# Reshaping a nanobody against YiaD, one residue at a time

The target is YiaD, a putative lipoprotein from Acinetobacter baumannii, and the stretch used here may be just one domain of it. The binder is a 118-residue nanobody.

Target sequence: MLKETPNANIKIVGHTDSDGDDTKNLELSQRRAISVKNALSNDFGISAERLQTDGAGKNMPLVPNTTAEQKSKNRRVEFIKL

Starting nanobody: QVQLQESGGGLVQPGGSLRLSCAASGSISSILIMGWYRQVPGKERELVATITSVGITGFADSARGRFTISRGNAKNTVYLQMNNLKPEDTAVYYCWSYSYRRGPERTWGQGTQVTVSS

Predicted complex (target, then binder):
């Protein structure tokens, strides 16, 4: 009996820039991740059981938070293949 | 902002194949999902296929097994390979993207006609 290979999973991670309160940034980043999960499962045909969400708040900057342009790059959502 | 340009549509006989392309430009590093919808006149758009920025794909039941979706080397182009085409596949096919920067941003291409007729 052959088993199917496991489905790939995605971790959806929300991020903020450095502005604002740490707790509010964690909440915002989690809401961003959940919003993207809902879009994937409701609109784009990817089952919710394949999706995990996380909010990193401002703790994982992609670039320094010095300029408005850099802050805009940090305000992002990323996918990590699990 | 993201801009999308489709190509590759046309007239094909039943059982034939077409490959659609969608080239993205602009703020492409923020794109999370790209894909294809199609619309028959008088009906709602329906999902055909999706591909995430990490290569995970999804398909509507009508497309599974006949269509594949892939990304180009630069990750700014998405292809829909359509095989064993049927008259029911006749529609305008729209490339579509979902980005997240300051909030969700959804972008549609202009559409490319696919006609499957003998």
């Amino acid at each position: 009996m052959l088993k199917e290979t496991p489905n790939a999973n995605i971790k959806i991670v929300g991020h903020t820039d450095s502005d604002g309160d740490d707790t509010k940034n964690l909440e915002l980043s989690q809401r961003r991740a959940i919003s993207v999960k809902n879009a994937l499962s409701n609109d784009f045909g990817i089952s919710a059981e394949r999706l995990q969400t996380d909010g990193a708040g401002k703790n994982m900057p992609l670039v320094p938070n010095t300029t408005a342009e850099q802050k805009s790059k940090n305000r992002r959502v990323e996918f990590i293949k699990l | 902002q993201v801009q999308l340009q489709e190509s590759g549509g046309g007239l094909v006989q039943p059982g034939g194949s077409l490959r659609l392309s969608c080239a993205a430009s602009g703020s492409i590093s923020s794109i999370l999902i790209m894909g294809w919808y199609r619309q028959v006149p008088g009906k709602e758009r329906e999902l055909v296929a999706t591909i995430t920025s990490v290569g995970i794909t999804g398909f509507a039941d009508s497309a599974r097994g006949r269509f594949t979706i892939s990304r180009g080397n630069a990750k700014n182009t998405v292809y829909l390979q359509m095989n064993n085409l049927k008259p029911e596949d006749t529609a305008v096919y729209y490339c579509w993207s979902y980005s997240y920067r300051r909030g969700p941003e959804r972008t549609w291409g202009q559409g490319t006609q696919v006609t499957v007729s003998s």

The site combines a helical face of the target (Arg32, Val36, Ala39, Leu40, Asp43, Phe44), neighboring strands (Ile10, Val77, Phe79) and a loop containing Gly45 and Ile46. Numbering is sequential along each chain and follows no antibody scheme.

Nothing here is measured: every structure and every effect on binding is a model's prediction. Each variant is compared with the parent sequence, the best design up to that point.

## Leu32Ile

The binder's Leu32, in CDR1, rests against the target's Val36, Val77 and Phe79. What happens to binding if isoleucine takes its place?

It is predicted to weaken, and the model cannot place the variant reliably. Isoleucine is as hydrophobic as leucine but branches closer to the backbone, so shape may matter here.

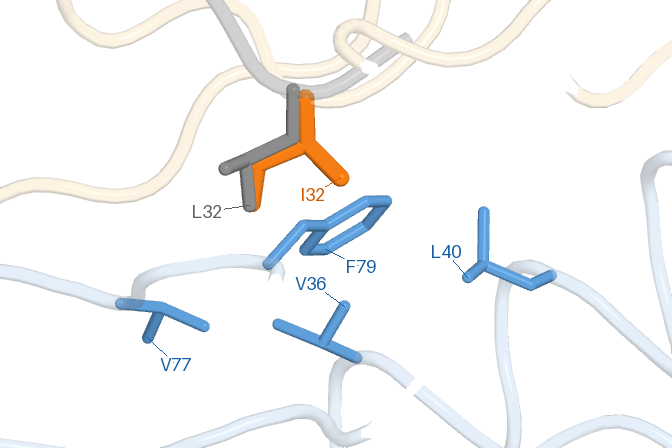
Leu32Ile, with the old side chain in gray, the new one in orange and the target's Val36, Leu40, Val77 and Phe79 in blue. Here and below, any dashes link polar atoms that lie close in one sampled model; the text counts only contacts that most of the models share.

## Leu32Trp

Tryptophan offers the same target patch a broad double ring in place of leucine. Is Leu32Trp worth synthesizing if the goal is tighter predicted binding?

No, it is predicted to bind worse. No dependable binding arrangement emerges, perhaps because the ring needs more room than the patch allows.

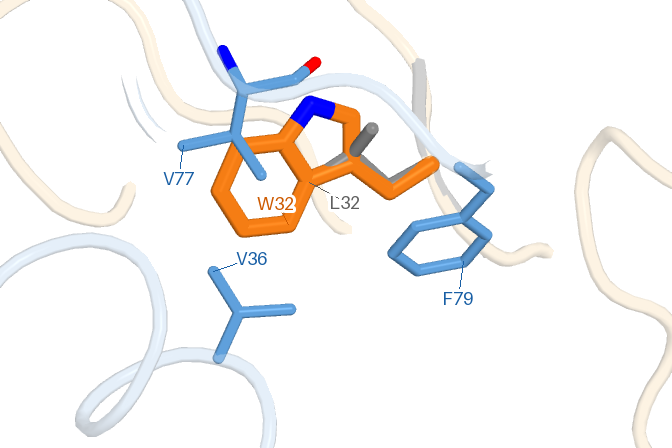
Leu32Trp overlaid on the parent's pose, with the target's Val36, Val77 and Phe79.

## Tyr100Leu

In CDR3, the binder's Tyr100 lies against the target's Arg32, Val36 and Val77. Is there any binding penalty from Tyr100Leu?

Yes, a penalty is predicted, and the docking becomes uncertain. A flat aromatic ring can span an arginine side chain and nearby valines in a way that leucine probably cannot.

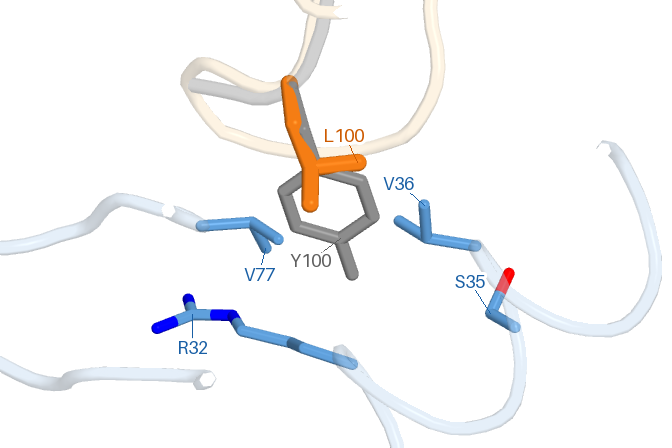
Tyr100Leu overlaid on the parent's pose, with the target's Arg32, Ser35, Val36 and Val77.

## Thr50Glu

The binder's Thr50, in CDR2, touches the target's Phe44 and hydrogen-bonds to its backbone. Can Thr50Glu be regarded as beneficial?

No, it is predicted to be detrimental, with no trustworthy complex. Glutamate would bring a charge into hydrophobic surroundings, where shedding its water is likely costly.

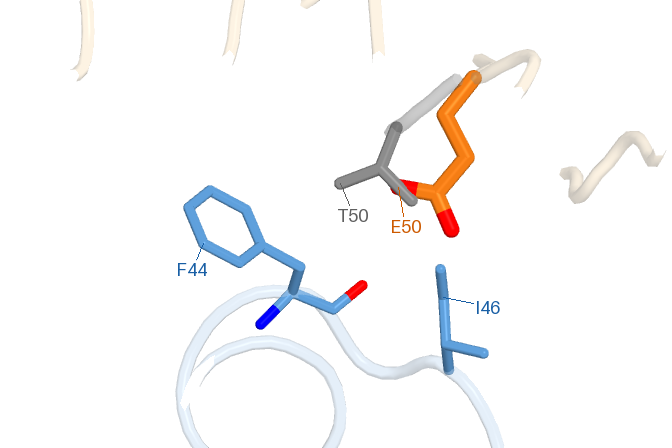
Thr50Glu beside the target's Phe44 and Ile46.

## Leu32Phe

Phenylalanine would present a single ring to the target's Val36, Val77 and Phe79, where the binder's Leu32 now sits. Does this variant improve predicted binding?

No, the prediction is a regression, and its orientation is unresolved. Even the smaller ring may be too wide or rigid for this spot.

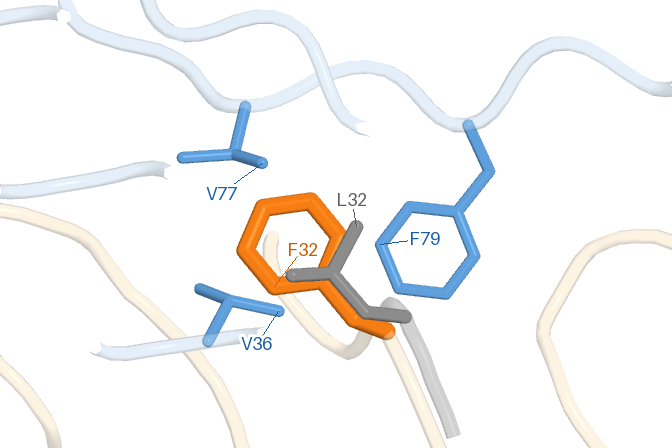
Leu32Phe with the target's Val36, Val77 and Phe79.

## Arg101Asp

The binder's Arg101, in CDR3, only grazes the target's Arg75 and Arg76. Suppose Arg101Asp reverses its charge: what happens to binding?

Very little change is expected. Asp101 finds no lasting partner, although the binder's Thr57 gains a backbone hydrogen bond to the target's Arg50. The position seems too peripheral for charge to matter much, and the parent sequence stays.

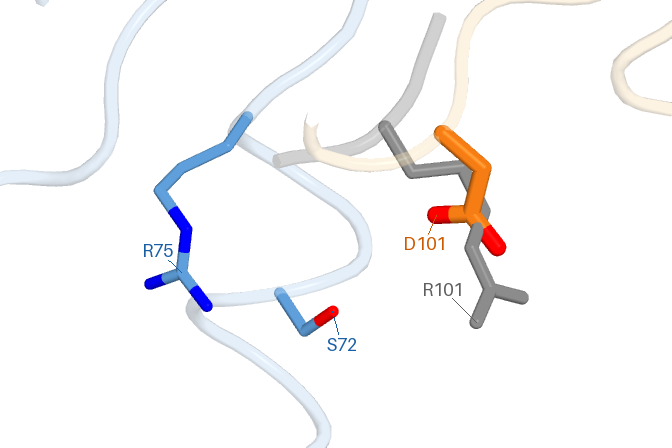
Arg101Asp near the target's Ser72 and Arg75.

## Leu32Glu

This replacement trades the leucine facing the target's Val36, Val77 and Phe79 for an acid. Is Leu32Glu worth making?

No, it is expected to bind less well, and the model settles on no clear placement. These nonpolar side chains probably offer nothing to compensate a carboxylate.

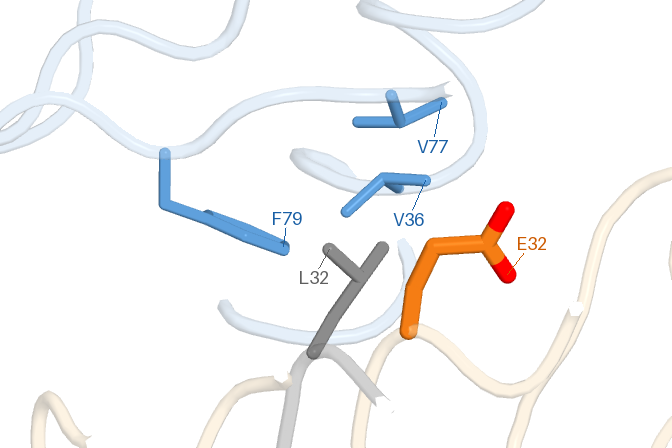
Leu32Glu with the target's Val36, Val77 and Phe79.

## Arg106Glu

The binder's Arg106, in CDR3, forms a salt bridge with the target's Asp43. Does Arg106Glu carry a binding penalty?

Yes, a large one is predicted, and the complex can no longer be modelled with confidence. Beyond removing an attraction, the replacement sets one acid next to another, and that repulsion is a plausible cause.

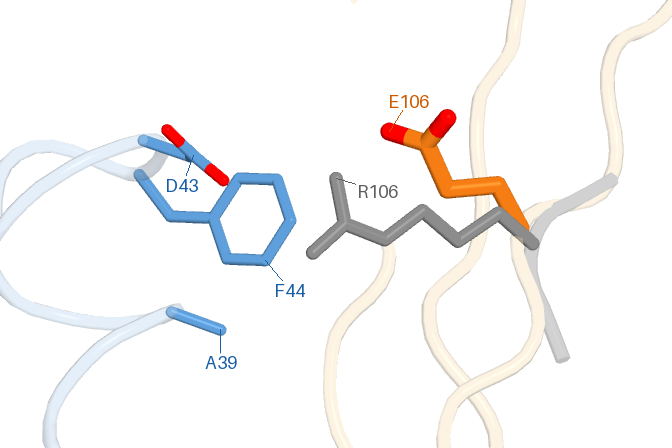
Arg106Glu overlaid on the parent's pose, with the target's Ala39, Asp43 and Phe44.

## Ile33Gly

The binder's Ile33, in CDR1, nestles against the target's Leu40 and Phe44. Is Ile33Gly beneficial for engaging the target?

No, it is expected to be detrimental, and how the variant would dock is unclear. Removing the whole side chain probably leaves a hydrophobic gap and may loosen the loop.

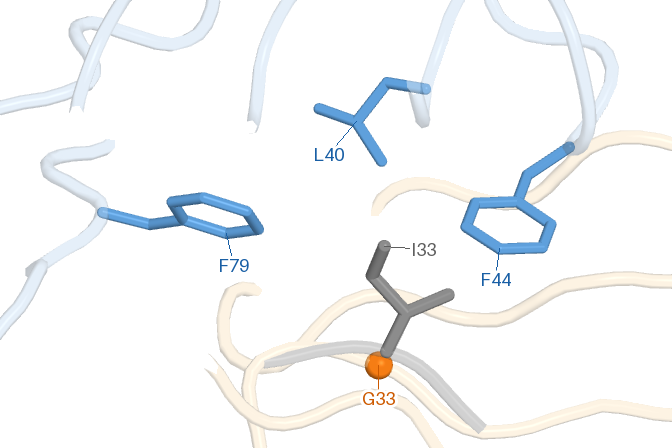
Ile33Gly overlaid on the parent's pose, with the target's Leu40, Phe44 and Phe79.

## Gly58Ser

The binder's Gly58, in CDR2, makes only glancing contact with the target's Gly45. Does Gly58Ser represent an improvement?

Yes, a predicted improvement, and it joins the parent sequence. Ser58 hydrogen-bonds to the backbone of Gly45. Elsewhere, the binder's Arg106 gains contact with the target's Phe44, while its Ile56 leaves the target's Ala8. A small hydroxyl side chain seems well suited to reaching this loop's backbone.

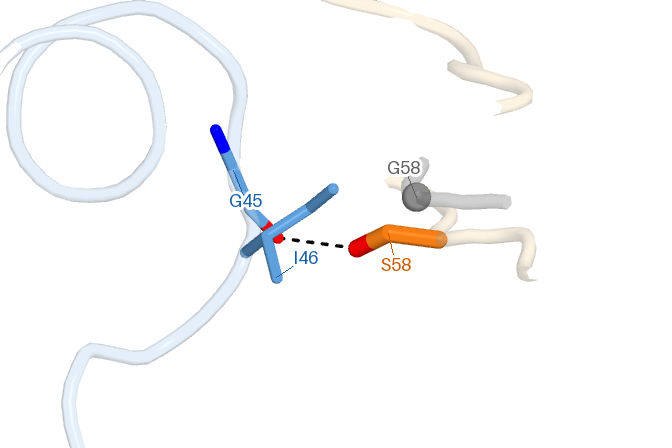
Gly58Ser beside the target's Gly45 and Ile46.

## Tyr100Phe

The binder's Tyr100 covers the target's Arg32, Val36 and Val77. What would happen to binding if Tyr100Phe removed its hydroxyl?

The model predicts little change at all, so the parent keeps tyrosine. Phe100 meets the same target residues. Taken with the leucine variant, this suggests that the ring matters and the hydroxyl is dispensable.

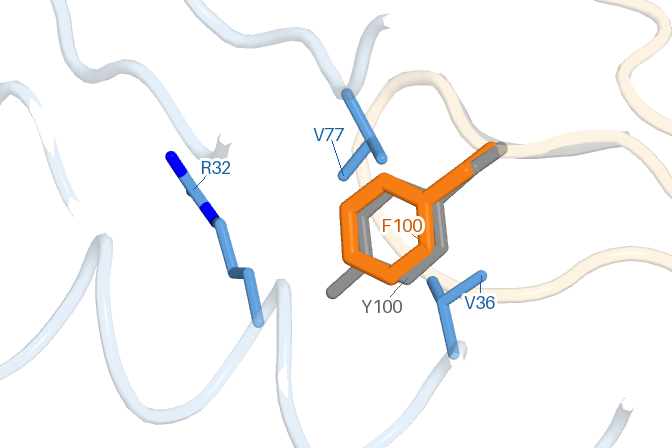
Tyr100Phe with the target's Arg32, Val36 and Val77.

## Leu32Phe revisited

With Ser58 in place, the binder's Leu32 still contacts the target's Val36, Val77 and Phe79. Is Leu32Phe worth synthesizing in this setting?

No, it is predicted to bind far worse. Again there is no credible docking, so the new hydrogen bond in CDR2 apparently cannot offset a poor fit in CDR1.

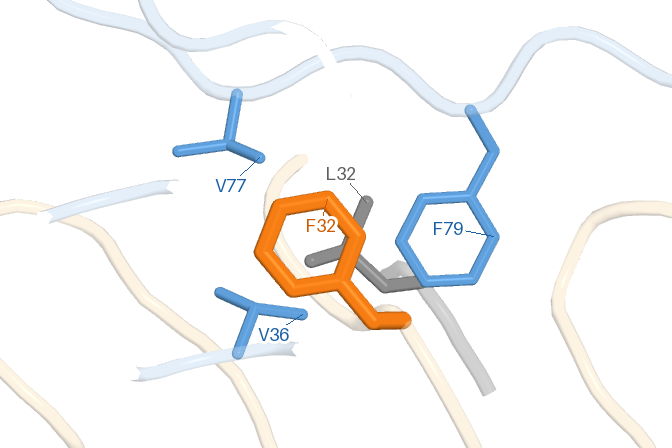
Leu32Phe in the Ser58 parent, with the target's Val36, Val77 and Phe79.

## Ser53Leu

The binder's Ser53, in CDR2, just brushes the target's Phe79. Any binding penalty from Ser53Leu?

Yes, the model predicts one. Leu53 engages Phe79 no more than serine does, and the binder's Thr50 loses its packing against the target's Phe44. The extra bulk may shift CDR2 without earning anything in return.

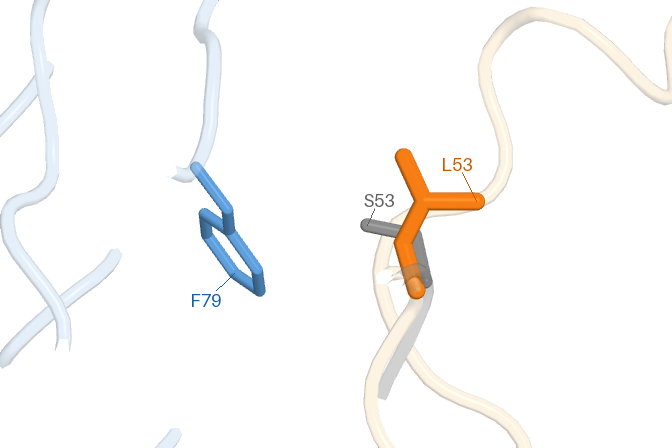
Ser53Leu near the target's Phe79.

## Ile33Val

In the current parent, the binder's Ile33 leans on the target's Phe44 and Ile46. Can Ile33Val, one carbon smaller, be considered beneficial?

Yes, it is predicted to be beneficial, and it is carried forward. Val33 contacts the target's Leu40 and Phe79 instead, while the binder's Thr50 and Val54 pick up the target's Ile46 and Ile10, respectively. The trim may let the surfaces settle together while preserving the hydrophobic bulk that glycine lacks.

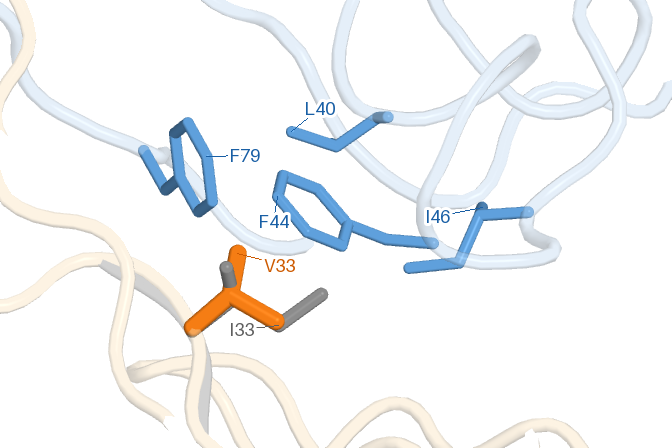
Ile33Val among the target's Leu40, Phe44, Ile46 and Phe79.

## Thr52Ile

The binder's Thr52, in CDR2, sits against the target's Ile10 and Phe79. Is Thr52Ile an improvement?

No, it is a predicted regression. Ile52 keeps those partners and adds the target's Ile46, but the binder's Val33, Thr50 and Val54 lose contact with Phe79, Ile46 and Ile10, respectively. The larger side chain seems to prop its neighbors away from the target.

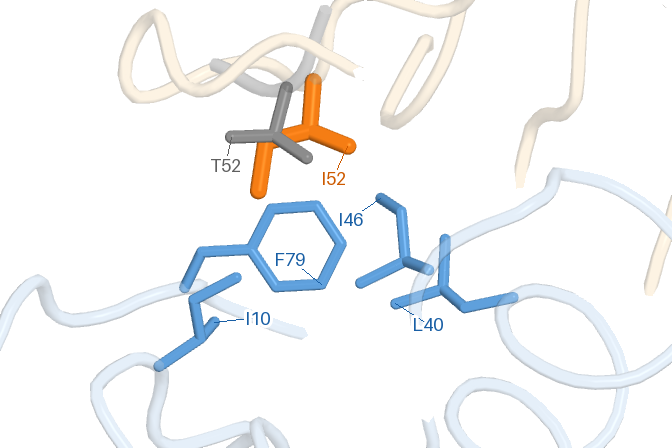
Thr52Ile among the target's Ile10, Leu40, Ile46 and Phe79.

## Thr50Leu

The binder's Thr50 now touches the target's Phe44 and Ile46 and hydrogen-bonds to the Phe44 backbone. Suppose leucine is introduced here: how does binding respond?

It is expected to improve, and Leu50 enters the parent sequence. Leucine keeps both packing partners without the hydrogen bond, and the binder's Val54 gains the target's Ile80. There are losses too: the binder's Val33 parts from Leu40 and Phe79, and its Tyr37 no longer bonds to the target's Asp43 backbone. Fuller hydrophobic coverage of Phe44 and Ile46 may outweigh these, which also fits the glutamate result.

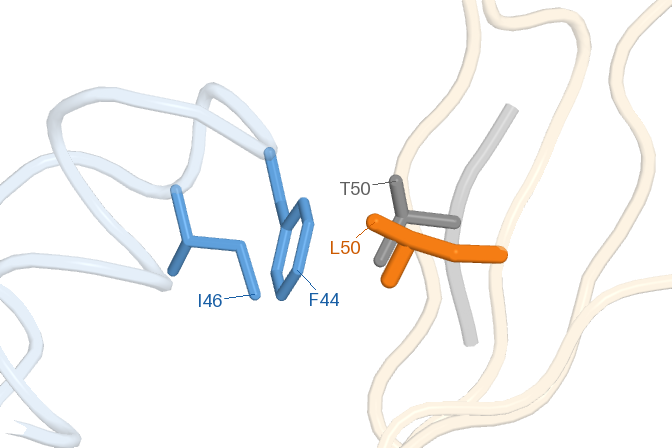
Thr50Leu against the target's Phe44 and Ile46.

## Leu32Ile revisited

In a parent carrying Val33, Leu50 and Ser58, the binder's Leu32 still meets the target's Val36, Val77 and Phe79. Is Leu32Ile worth making now?

No, it is expected to bind far worse. Ile32 retains Val36 and Phe79 but misses Val77, and the binder's Arg106 slips off the target's Phe44. Leucine's more distant branch probably provides the reach this patch needs.

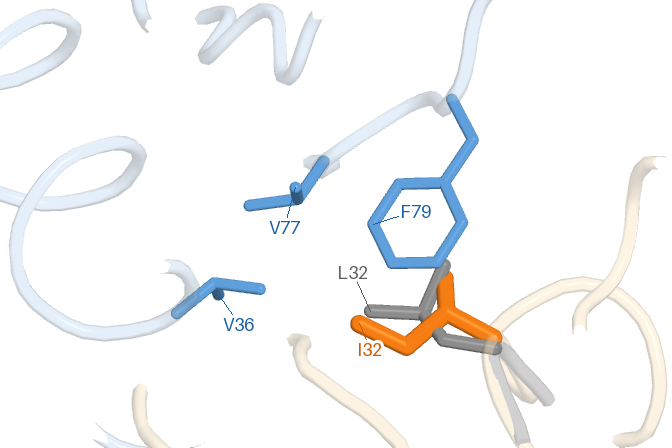
Leu32Ile in the updated parent, with the target's Val36, Val77 and Phe79.

## Arg106Asn

The binder's Arg106 pairs with the target's Asp43 and lies along Phe44. Is there a binding penalty from Arg106Asn?

None is predicted, and no bonus either, so arginine stays. Asn106 gives up the salt bridge and only skims Phe44. The bridge therefore appears optional in this parent, which supports repulsion as the trouble with glutamate.

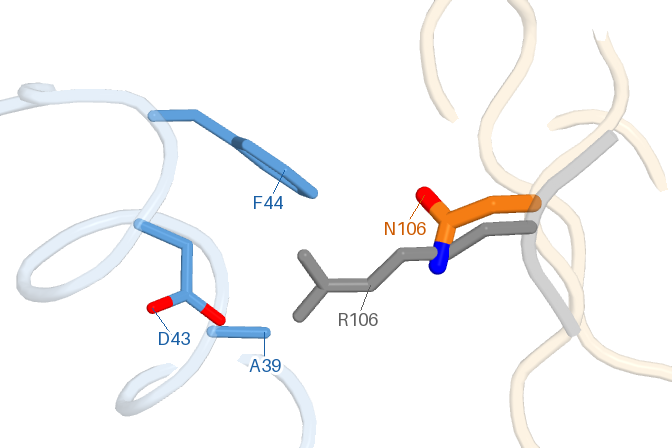
Arg106Asn near the target's Ala39, Asp43 and Phe44.

## The resulting design

The best design is Ile33Val + Thr50Leu + Gly58Ser. It is predicted to bind far better than the starting nanobody, with a confidently modelled interface.

Final sequence: QVQLQESGGGLVQPGGSLRLSCAASGSISSILVMGWYRQVPGKERELVALITSVGITSFADSARGRFTISRGNAKNTVYLQMNNLKPEDTAVYYCWSYSYRRGPERTWGQGTQVTVSS

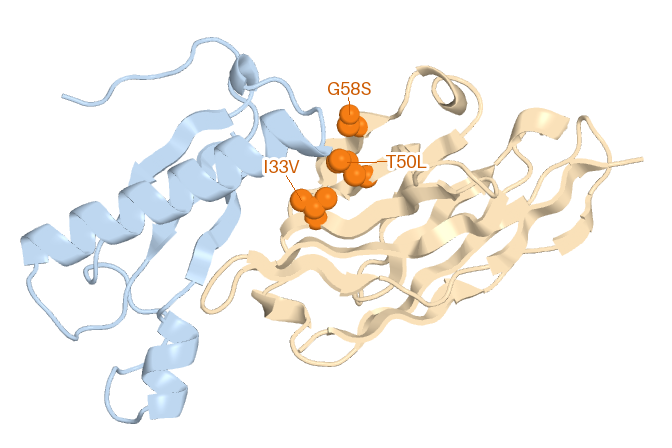
The final complex, with the target in pale blue, the binder in pale orange and the side chains that differ from the start as orange spheres.

## What YiaD wants from a binder

The predictions favor a closely fitted hydrophobic interface. The target's Phe44 is a hub, met by the binder's Leu47, Leu50, Trp96, Tyr98 and Arg106, while the target's Phe79 draws in Leu32, Thr52 and Val54.

On the binder, they favor leucine at 32, where every alternative tried fares worse, leucine at 50 and an aromatic ring at 100. Valine at 33 and serine at 58 are each predicted to help when introduced, though neither is among the final model's clear contacts, so their benefit may be partly indirect. Position 106 accepts arginine or neutral asparagine, and position 101 seems indifferent to charge reversal.

The predictions argue against acids at binder positions 32, 50 and 106, against emptying position 33, and against bulky hydrophobic replacements at 52 and 53. On this surface, added hydrophobic bulk appears to help only where it has room to fit.